Client: A tryptophan sits on a helix of my target, a YopX protein domain-containing protein, between an acidic stretch and an aromatic cluster.

The target sequence is: MKKINDKDESPKAVSELNGFKMGDFVKVKDGIKDPDDDKTTIGNWCGRIAEIYDNGIALIKWDSITIRGMNIKNIRKYEKEGFLWGEINLGLYELEKTTPRDNEDDADEEISKILWQCFRKEYFPEYYD

The starting minibinder, 63 residues long, is: SIEEIEEEVKDVLRRIYEYMEYLNELEELYGNGKIPEEKYSYFRRYYENRLDKLIEELRRLLQ

Co-folded model of the target and the binder:
């Protein structure tokens, strides 16, 4: 039956939608919570649109300032679980365009440092709890 | 300005040094059998790629 239902009903990537385009710098609107954890408020977090889908969802890669503000204990947990903590899927209606506050490589640099910290914690006995 | 270029070069060199230290520590851990080959391969490739980007940035700044 997969052949009969072979129509692609998955969202498709598009270059722009509803006034947003790939690469736009965005801020999450006030009061928005992490859709996967309603105890975590992500309002005013900033990032860049890495992908837009035709269903109105965007993949946002967080900027360096947002990354720096994250709780390191949560990041260590996400790393053990394989969760991609440097990005999120959000509806375009949850976003607003704004002015960049860092350079694109700054987030990658911050993530690189944090990954090393998590790796050291896991494999060096002096940091083991 | 010349001062801005000098600060960028210093920053890139500091980052290169840091990633080289990470790679040296990674080699020591792997050579001592402290990490599995899969983790070693992933982190070595990851930080080598970061280092390559920094070396290219350094070349650009020194033109």
């Amino acid at each position: 039956m997969k052949k009969i239902n072979d129509k692609d009903e998955s969202p498709k990537a598009v270059s722009e939608l509803n006034g947003f385009k790939m690469g736009d710098f965005v801020k999450v609107k006030d009061g928005i919570k992490d859709p996967d954890d309603d105890k975590t408020t992500i309002g005013n977090w900033c990032g860049r649109i890495a992908e837009i889908y035709d269903n109105g969802i965007a993949l946002i890669k967080w900027d360096s300032i947002t990354i720096r503000g994250m709780n390191i204990k949560n990041i260590r947990k996400y790393e053990k679980e394989g969760f991609l903590w440097g990005e999120i899927n959000l509806g375009l209606y949850e976003l607003e365009k704004t002015t960049p506050r860092d350079n694109e490589d700054d987030a990658d640099e911050e993530i690189s440092k944090i990954l090393w910290q998590c790796f050291r914690k896991e494999y060096f006995p002096e940091y083991y709890d | 300005s010349i001062e801005e270029i000098e600060e960028e070069v210093k920053d890139v060199l500091r980052r290169i040094y840091e990633y080289m230290e990470y790679l040296n520590e990674l080699e020591e851990l792997y050579g001592n059998g402290k990490i599995p080959e899969e983790k070693y391969s992933y982190f070595r490739r990851y930080y080598e790629n970061r280092l390559d980007k920094l070396i290219e940035e350094l070349r650009r700044l020194l033109q």

Consultant: That is target Trp116, with Asp105, Asp108 and Glu109 to one side and Phe119, Tyr123 and Phe124 to the other. The binder lays two helices against them. Every structure and change in binding here is computed, and none is measured.

Client: Binder Tyr19 hydrogen-bonds to target Glu109 and touches Ser112, while binder Arg50 forms salt bridges with Asp105 and Glu109. What do p.Tyr19Asn and p.Arg50Gly do together?

Consultant: This mutant is inferior to the start by the score. It has no reliable placement. Both shorter residues probably lose their partners, but their effects cannot be separated.

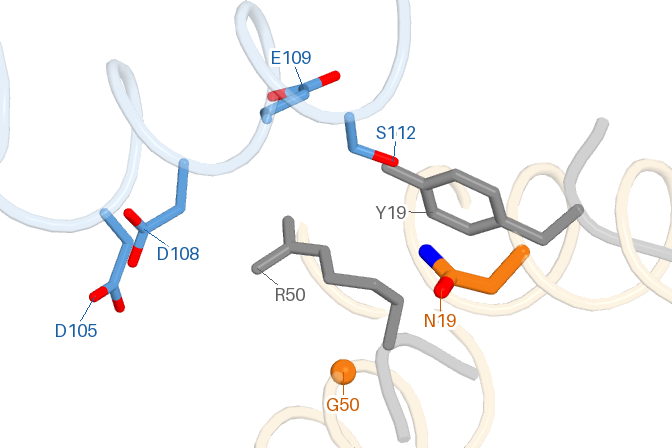
Binder p.Tyr19Asn and p.Arg50Gly, old side chains gray and new orange, with target Asp105, Asp108, Glu109 and Ser112 in blue. In every panel, a dashed line is a polar contact in that particular model; the text follows the consensus of the predictions, so the two can differ.

Client: And p.Arg50Asp alone, replacing that salt-bridging arginine?

Consultant: It is predicted to diminish binding sharply. No dependable pose emerges, plausibly because the acidic stretch repels aspartate.

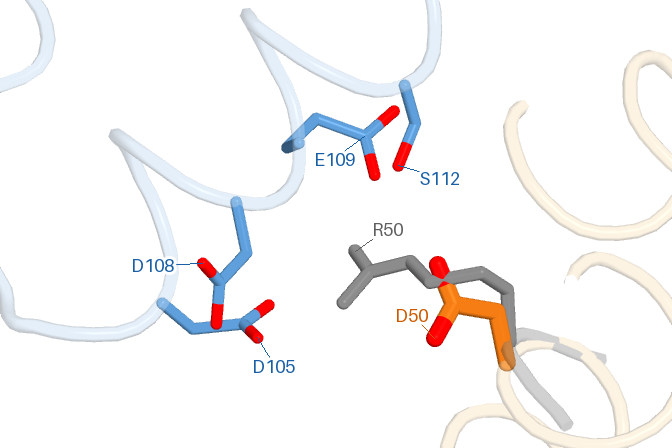
Binder p.Arg50Asp, laid onto the earlier pose, with target Asp105, Asp108, Glu109 and Ser112.

Client: Arg15, on the binder's first helix, also pairs with target Glu109. What about p.Arg15Gln?

Consultant: It underperforms the start in silico. Its placement is uncertain; glutamine is polar but neutral, so the charge probably matters.

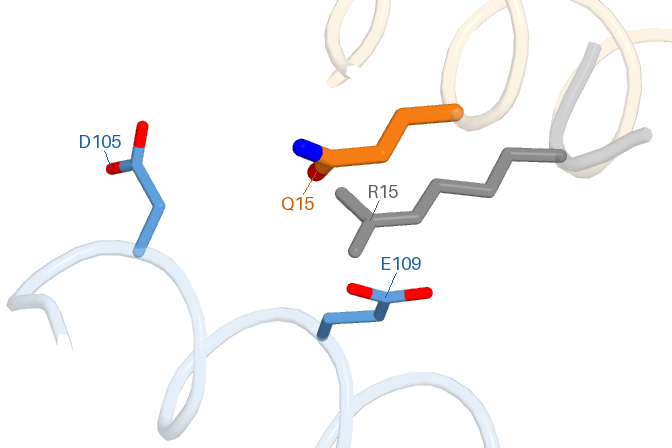
Binder p.Arg15Gln with target Asp105 and Glu109.

Client: Glu57, on the binder's second helix, has no steady target contact. How does p.Glu57Lys fare?

Consultant: It is superior by the score and becomes the current lead. Lysine finds no steady partner either, so contacts do not explain this. A more positive binder may suit the acidic target.

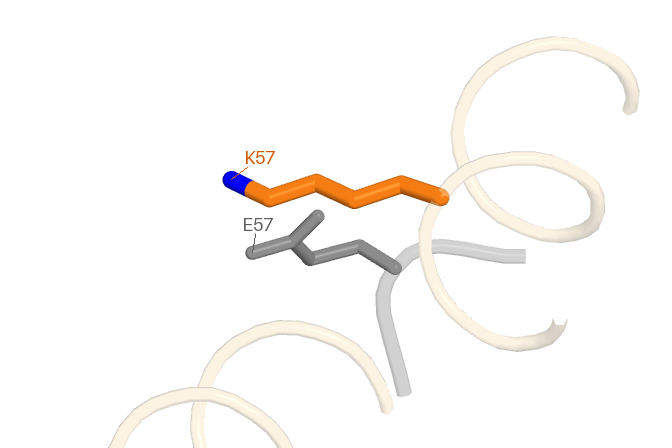
Binder p.Glu57Lys, with no target residue close enough to draw.

Client: Binder Tyr22 rests against target Trp116. With Lys57 carried forward, what does p.Tyr22Pro do?

Consultant: The mutant is expected to be a much weaker binder. It lacks a convincing pose, perhaps because proline both removes the aromatic ring and strains the first helix.

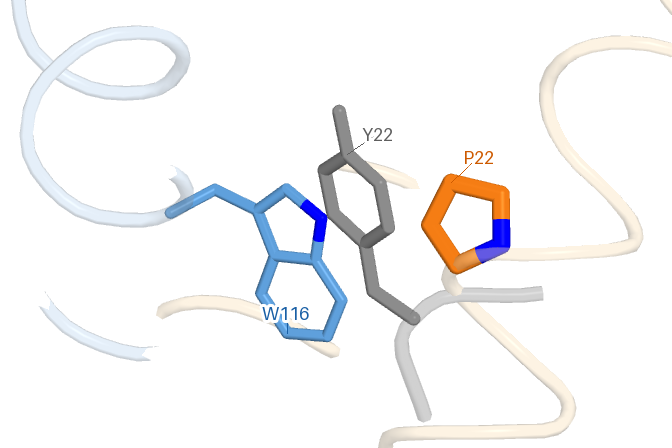
Binder p.Tyr22Pro with target Trp116.

Client: Suppose that Trp116 contact gets p.Tyr22Phe instead, alongside p.Glu25Gln? Binder Glu25 touches target Trp116 and Phe124 and pairs with Arg120.

Consultant: The pair is far inferior by the score. It cannot be placed reliably, and the lost hydroxyl, the lost charge or both could be responsible.

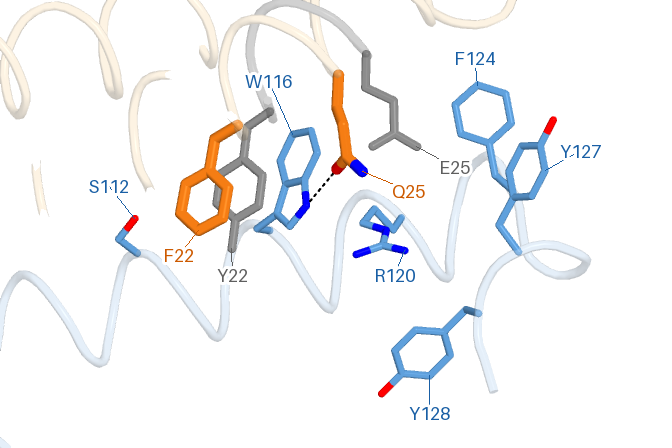
Binder p.Tyr22Phe and p.Glu25Gln with target residues including Trp116, Arg120 and Phe124.

Client: Binder Tyr42 only grazes target Leu115. What about p.Tyr42His?

Consultant: Predicted binding is essentially unchanged, so the current lead stays. Histidine makes no steady contact, while binder Arg15 gains a salt bridge with target Asp106. There was probably little to lose.

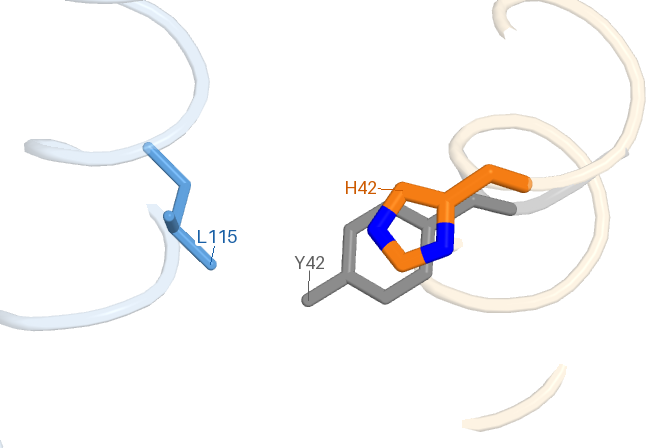
Binder p.Tyr42His with target Leu115.

Client: Binder Tyr47 lies against target Ser112 and Trp116, hydrogen-bonding to their backbone. What if p.Tyr47Phe accompanies p.Glu25Ala, which replaces the partner of target Arg120?

Consultant: Together they underperform badly in silico, with no trustworthy pose. Phenylalanine cannot make those hydrogen bonds, nor alanine the salt bridge, and either loss might matter.

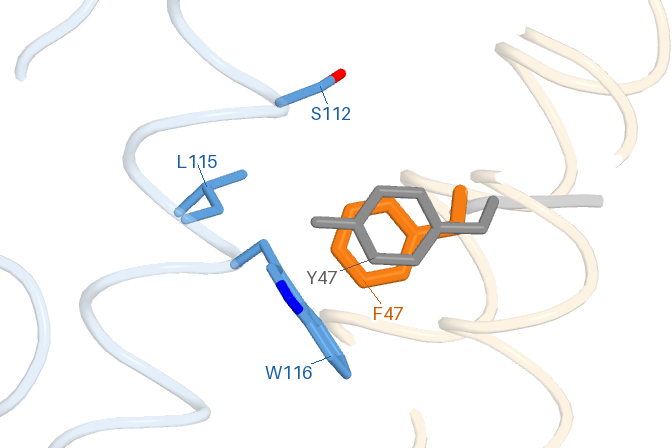
Binder p.Tyr47Phe with target Ser112, Leu115 and Trp116.

Client: How about p.Leu26Ile with p.Tyr46His? Binder Leu26 touches target Phe119, and binder Tyr46 meets Leu115 and hydrogen-bonds to Ser112.

Consultant: They are predicted to boost binding, and both join the current lead. Ile26 reaches Trp116 as well as Phe119, while His46 keeps the tyrosine's contacts. Binder Lys39 and Tyr42 gain hydrogen bonds to target Glu79, though binder Arg50 loses one to Ser112. The helices may sit more snugly, but neither replacement can take sole credit.

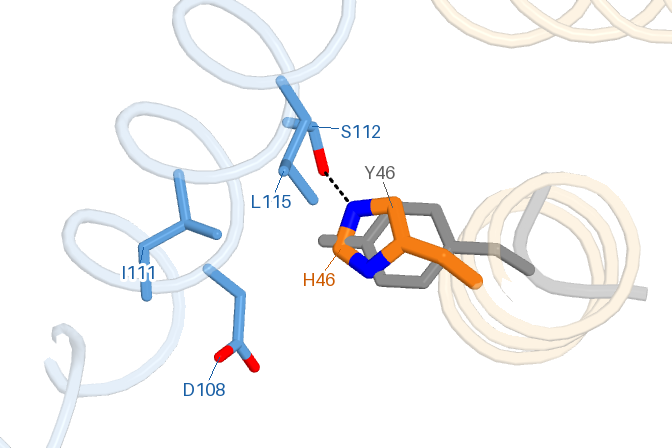
Binder p.Tyr46His with target Asp108, Ile111, Ser112 and Leu115.

Client: Binder Tyr22 still touches target Trp116. What does p.Tyr22Pro do in this background?

Consultant: By the score, it is far inferior. Proline touches Trp116, but binder Ile26 and Tyr47 stop packing against that residue, suggesting a disturbance that spreads to the neighbours.

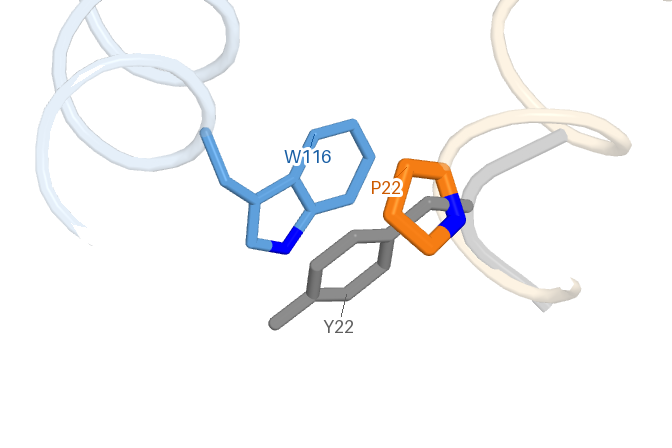
Binder p.Tyr22Pro beside target Trp116.

Client: And p.Tyr22Pro at that tryptophan contact plus p.Leu54Tyr, where binder Leu54 has no steady target partner?

Consultant: A much weaker binder is expected. The pose is unresolved, and the added tyrosine apparently cannot offset the proline.

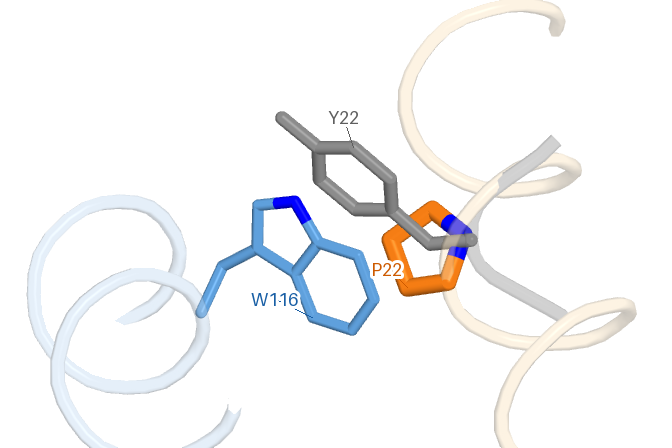
The binder's p.Tyr22Pro replacement with target Trp116.

Client: Lys34, in the binder's loop, brushes target Tyr123. What if p.Lys34Ile accompanies p.Tyr22Pro?

Consultant: That mutant also underperforms heavily in silico. It has no reliable pose, with proline again the likely cause.

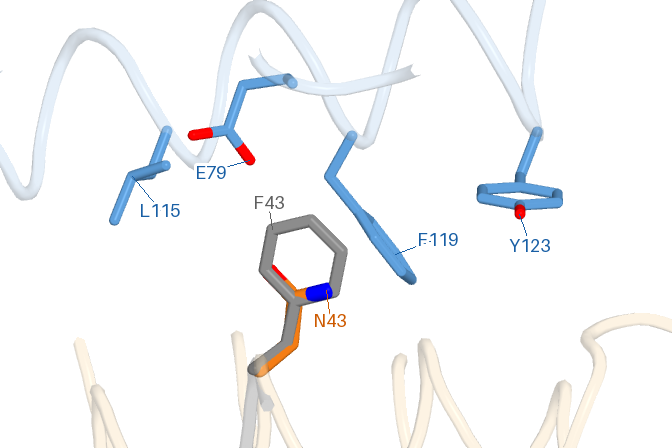
Binder p.Phe43Asn with target Glu79, Leu115, Phe119 and Tyr123.

Client: Taking p.Phe43Asn separately, binder Phe43 lies against target Leu115 and Phe119. How does that replacement fare?

Consultant: It is predicted to diminish binding. Asparagine keeps Phe119 but loses Leu115, although binder Pro36 gains contact with target Tyr123. A small polar side chain probably covers this hydrophobic patch poorly.

Client: So does the mutant with p.Tyr22Pro and p.Lys34Ile leave anything to carry forward?

Consultant: No, the current lead keeps Tyr22 and Lys34, as well as Phe43.

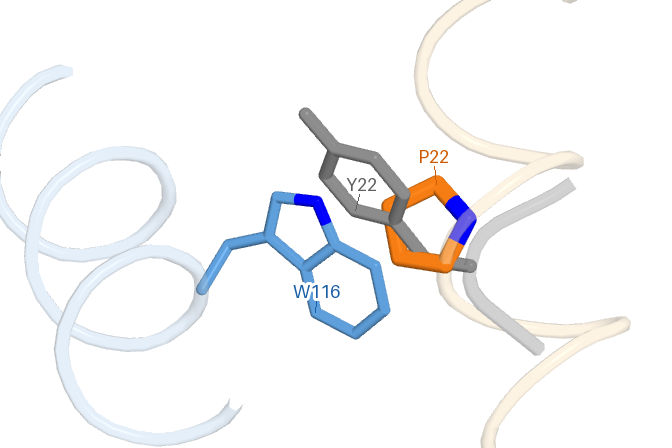
Binder p.Tyr22Pro next to target Trp116.

Client: What about p.Glu25Val, p.Gly31Arg and p.Lys34Ile? Binder Glu25 now touches only target Trp116, Gly31 has no steady partner, and Lys34 skims target Tyr123.

Consultant: They are level by the score and are not kept. Val25 touches Trp116 and Phe124, while the other two gain nothing. The extra packing may be too small to count, or offset by the other replacements.

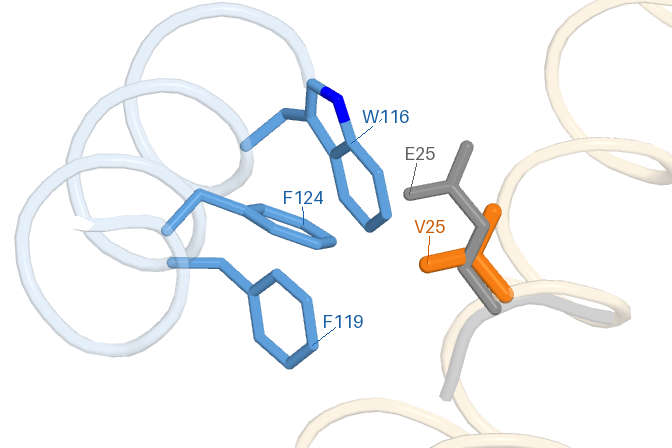
Binder p.Glu25Val with target Trp116, Phe119 and Phe124.

Client: What does p.Tyr22Phe do alone, at the ring touching target Trp116?

Consultant: It is expected to give a far weaker binder, and no clear pose emerges. The hydroxyl seems important, although tyrosine's modelled target contacts do not show why.

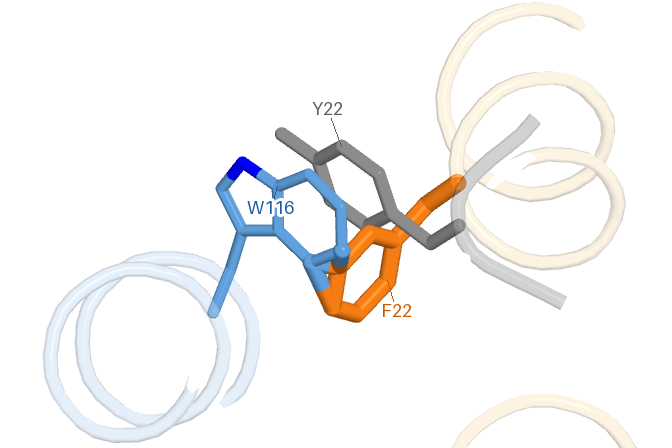
Binder p.Tyr22Phe with target Trp116.

Client: Consider p.Val9Ile, p.Glu25Val and p.Tyr42His. Binder Val9 has no steady target contact, Glu25 touches target Trp116, and Tyr42 meets target Glu79 and Leu115.

Consultant: This mutant outperforms the current lead in silico and replaces it. Val25 adds target Phe124, His42 keeps the Glu79 hydrogen bond, and binder Pro36 meets target Tyr123. Ile9 has no steady target partner. Better hydrophobic packing may contribute, but Val25 and His42 each appeared in neutral mutants, so no single replacement earns the credit.

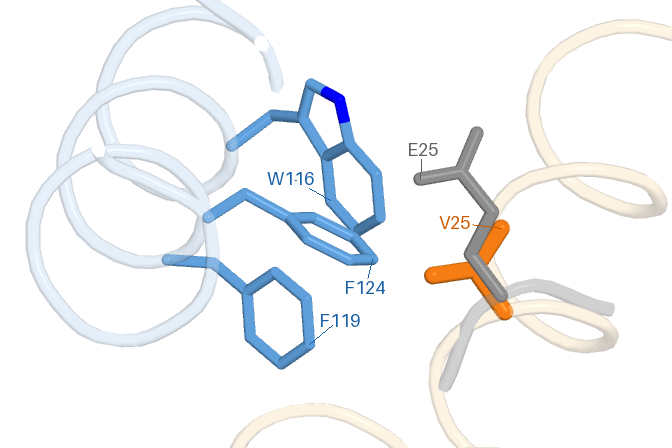
Binder p.Glu25Val beside target Trp116, Phe119 and Phe124.

Client: And p.Tyr19Met, p.Arg50Tyr and p.Lys53Phe? Binder Tyr19 hydrogen-bonds to target Glu109, Arg50 pairs with target Asp105 and Glu109, and Lys53 with target Asp108.

Consultant: They are predicted to diminish binding greatly. Met19 only grazes target Ser112, while Tyr50 and Phe53 lie against the acidic stretch. Packing apparently cannot substitute for the lost salt bridges and hydrogen bond.

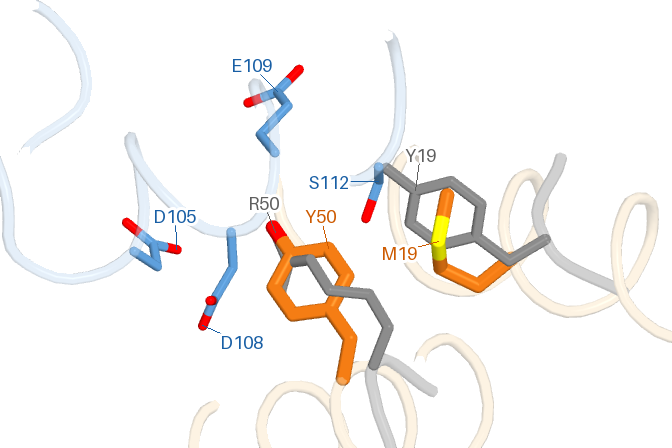
Binder p.Tyr19Met and p.Arg50Tyr with target Asp105, Asp108, Glu109 and Ser112.

Client: What about p.Tyr19Asn, p.Met20Lys and p.Tyr22Pro? Binder Tyr19 meets target Glu109 and Ser112, Met20 has no steady partner, and Tyr22 touches target Trp116.

Consultant: The mutant is inferior by the score. Asn19 hydrogen-bonds to Ser112, Pro22 touches Trp116, and Lys20 finds no lasting contact. Binder Lys39 gains a salt bridge with target Glu122, but Arg15 loses its own, and Ile26 and Pro36 lose packing. A distorted first helix could explain this.

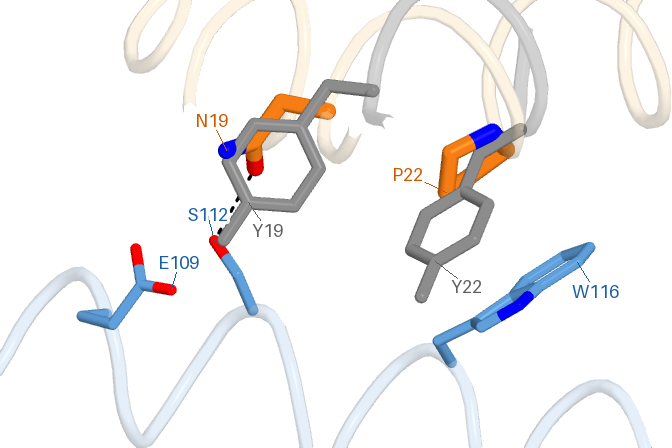
Binder p.Tyr19Asn and p.Tyr22Pro with target Glu109, Ser112 and Trp116.

Client: Which design is best overall?

Consultant: The one carrying p.Val9Ile, p.Glu25Val, p.Leu26Ile, p.Tyr42His, p.Tyr46His and p.Glu57Lys. It is far superior to the start by the score, with a confidently predicted interface.

Its sequence is: SIEEIEEEIKDVLRRIYEYMEYLNVIEELYGNGKIPEEKYSHFRRHYENRLDKLIEKLRRLLQ

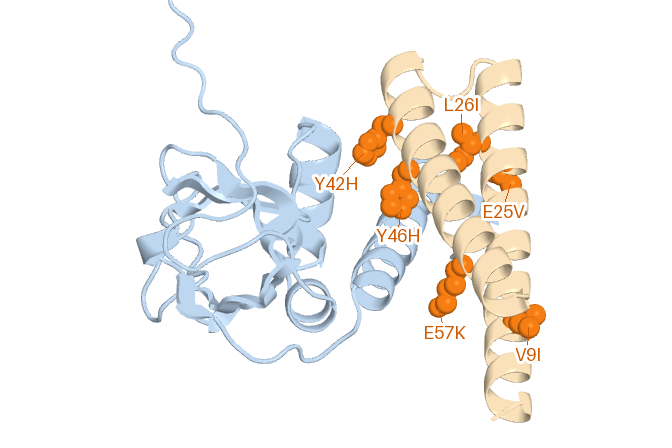
The final complex, target pale blue and binder pale orange, with side chains that differ from the start as orange spheres.

Client: What does this target want from a binder?

Consultant: The predictions favor positive side chains at binder positions 15, 50 and 53, facing target Asp105, Asp108 and Glu109. Binder Tyr19, His46 and Tyr47 supply rings that hydrogen-bond around target Ser112, while binder Lys39 and His42 reach target Glu79.

Against target Trp116 they favor tyrosine at binder position 22, where even phenylalanine fares poorly. Leu115 and the aromatic cluster suit hydrophobic cover, supplied by binder Val25, Ile26, Leu29, Ile35, Pro36 and Phe43, though of these only Phe43 is tested alone.

They disfavor neutralizing or reversing the charges facing the acidic stretch, proline at position 22, and a small polar residue at position 43.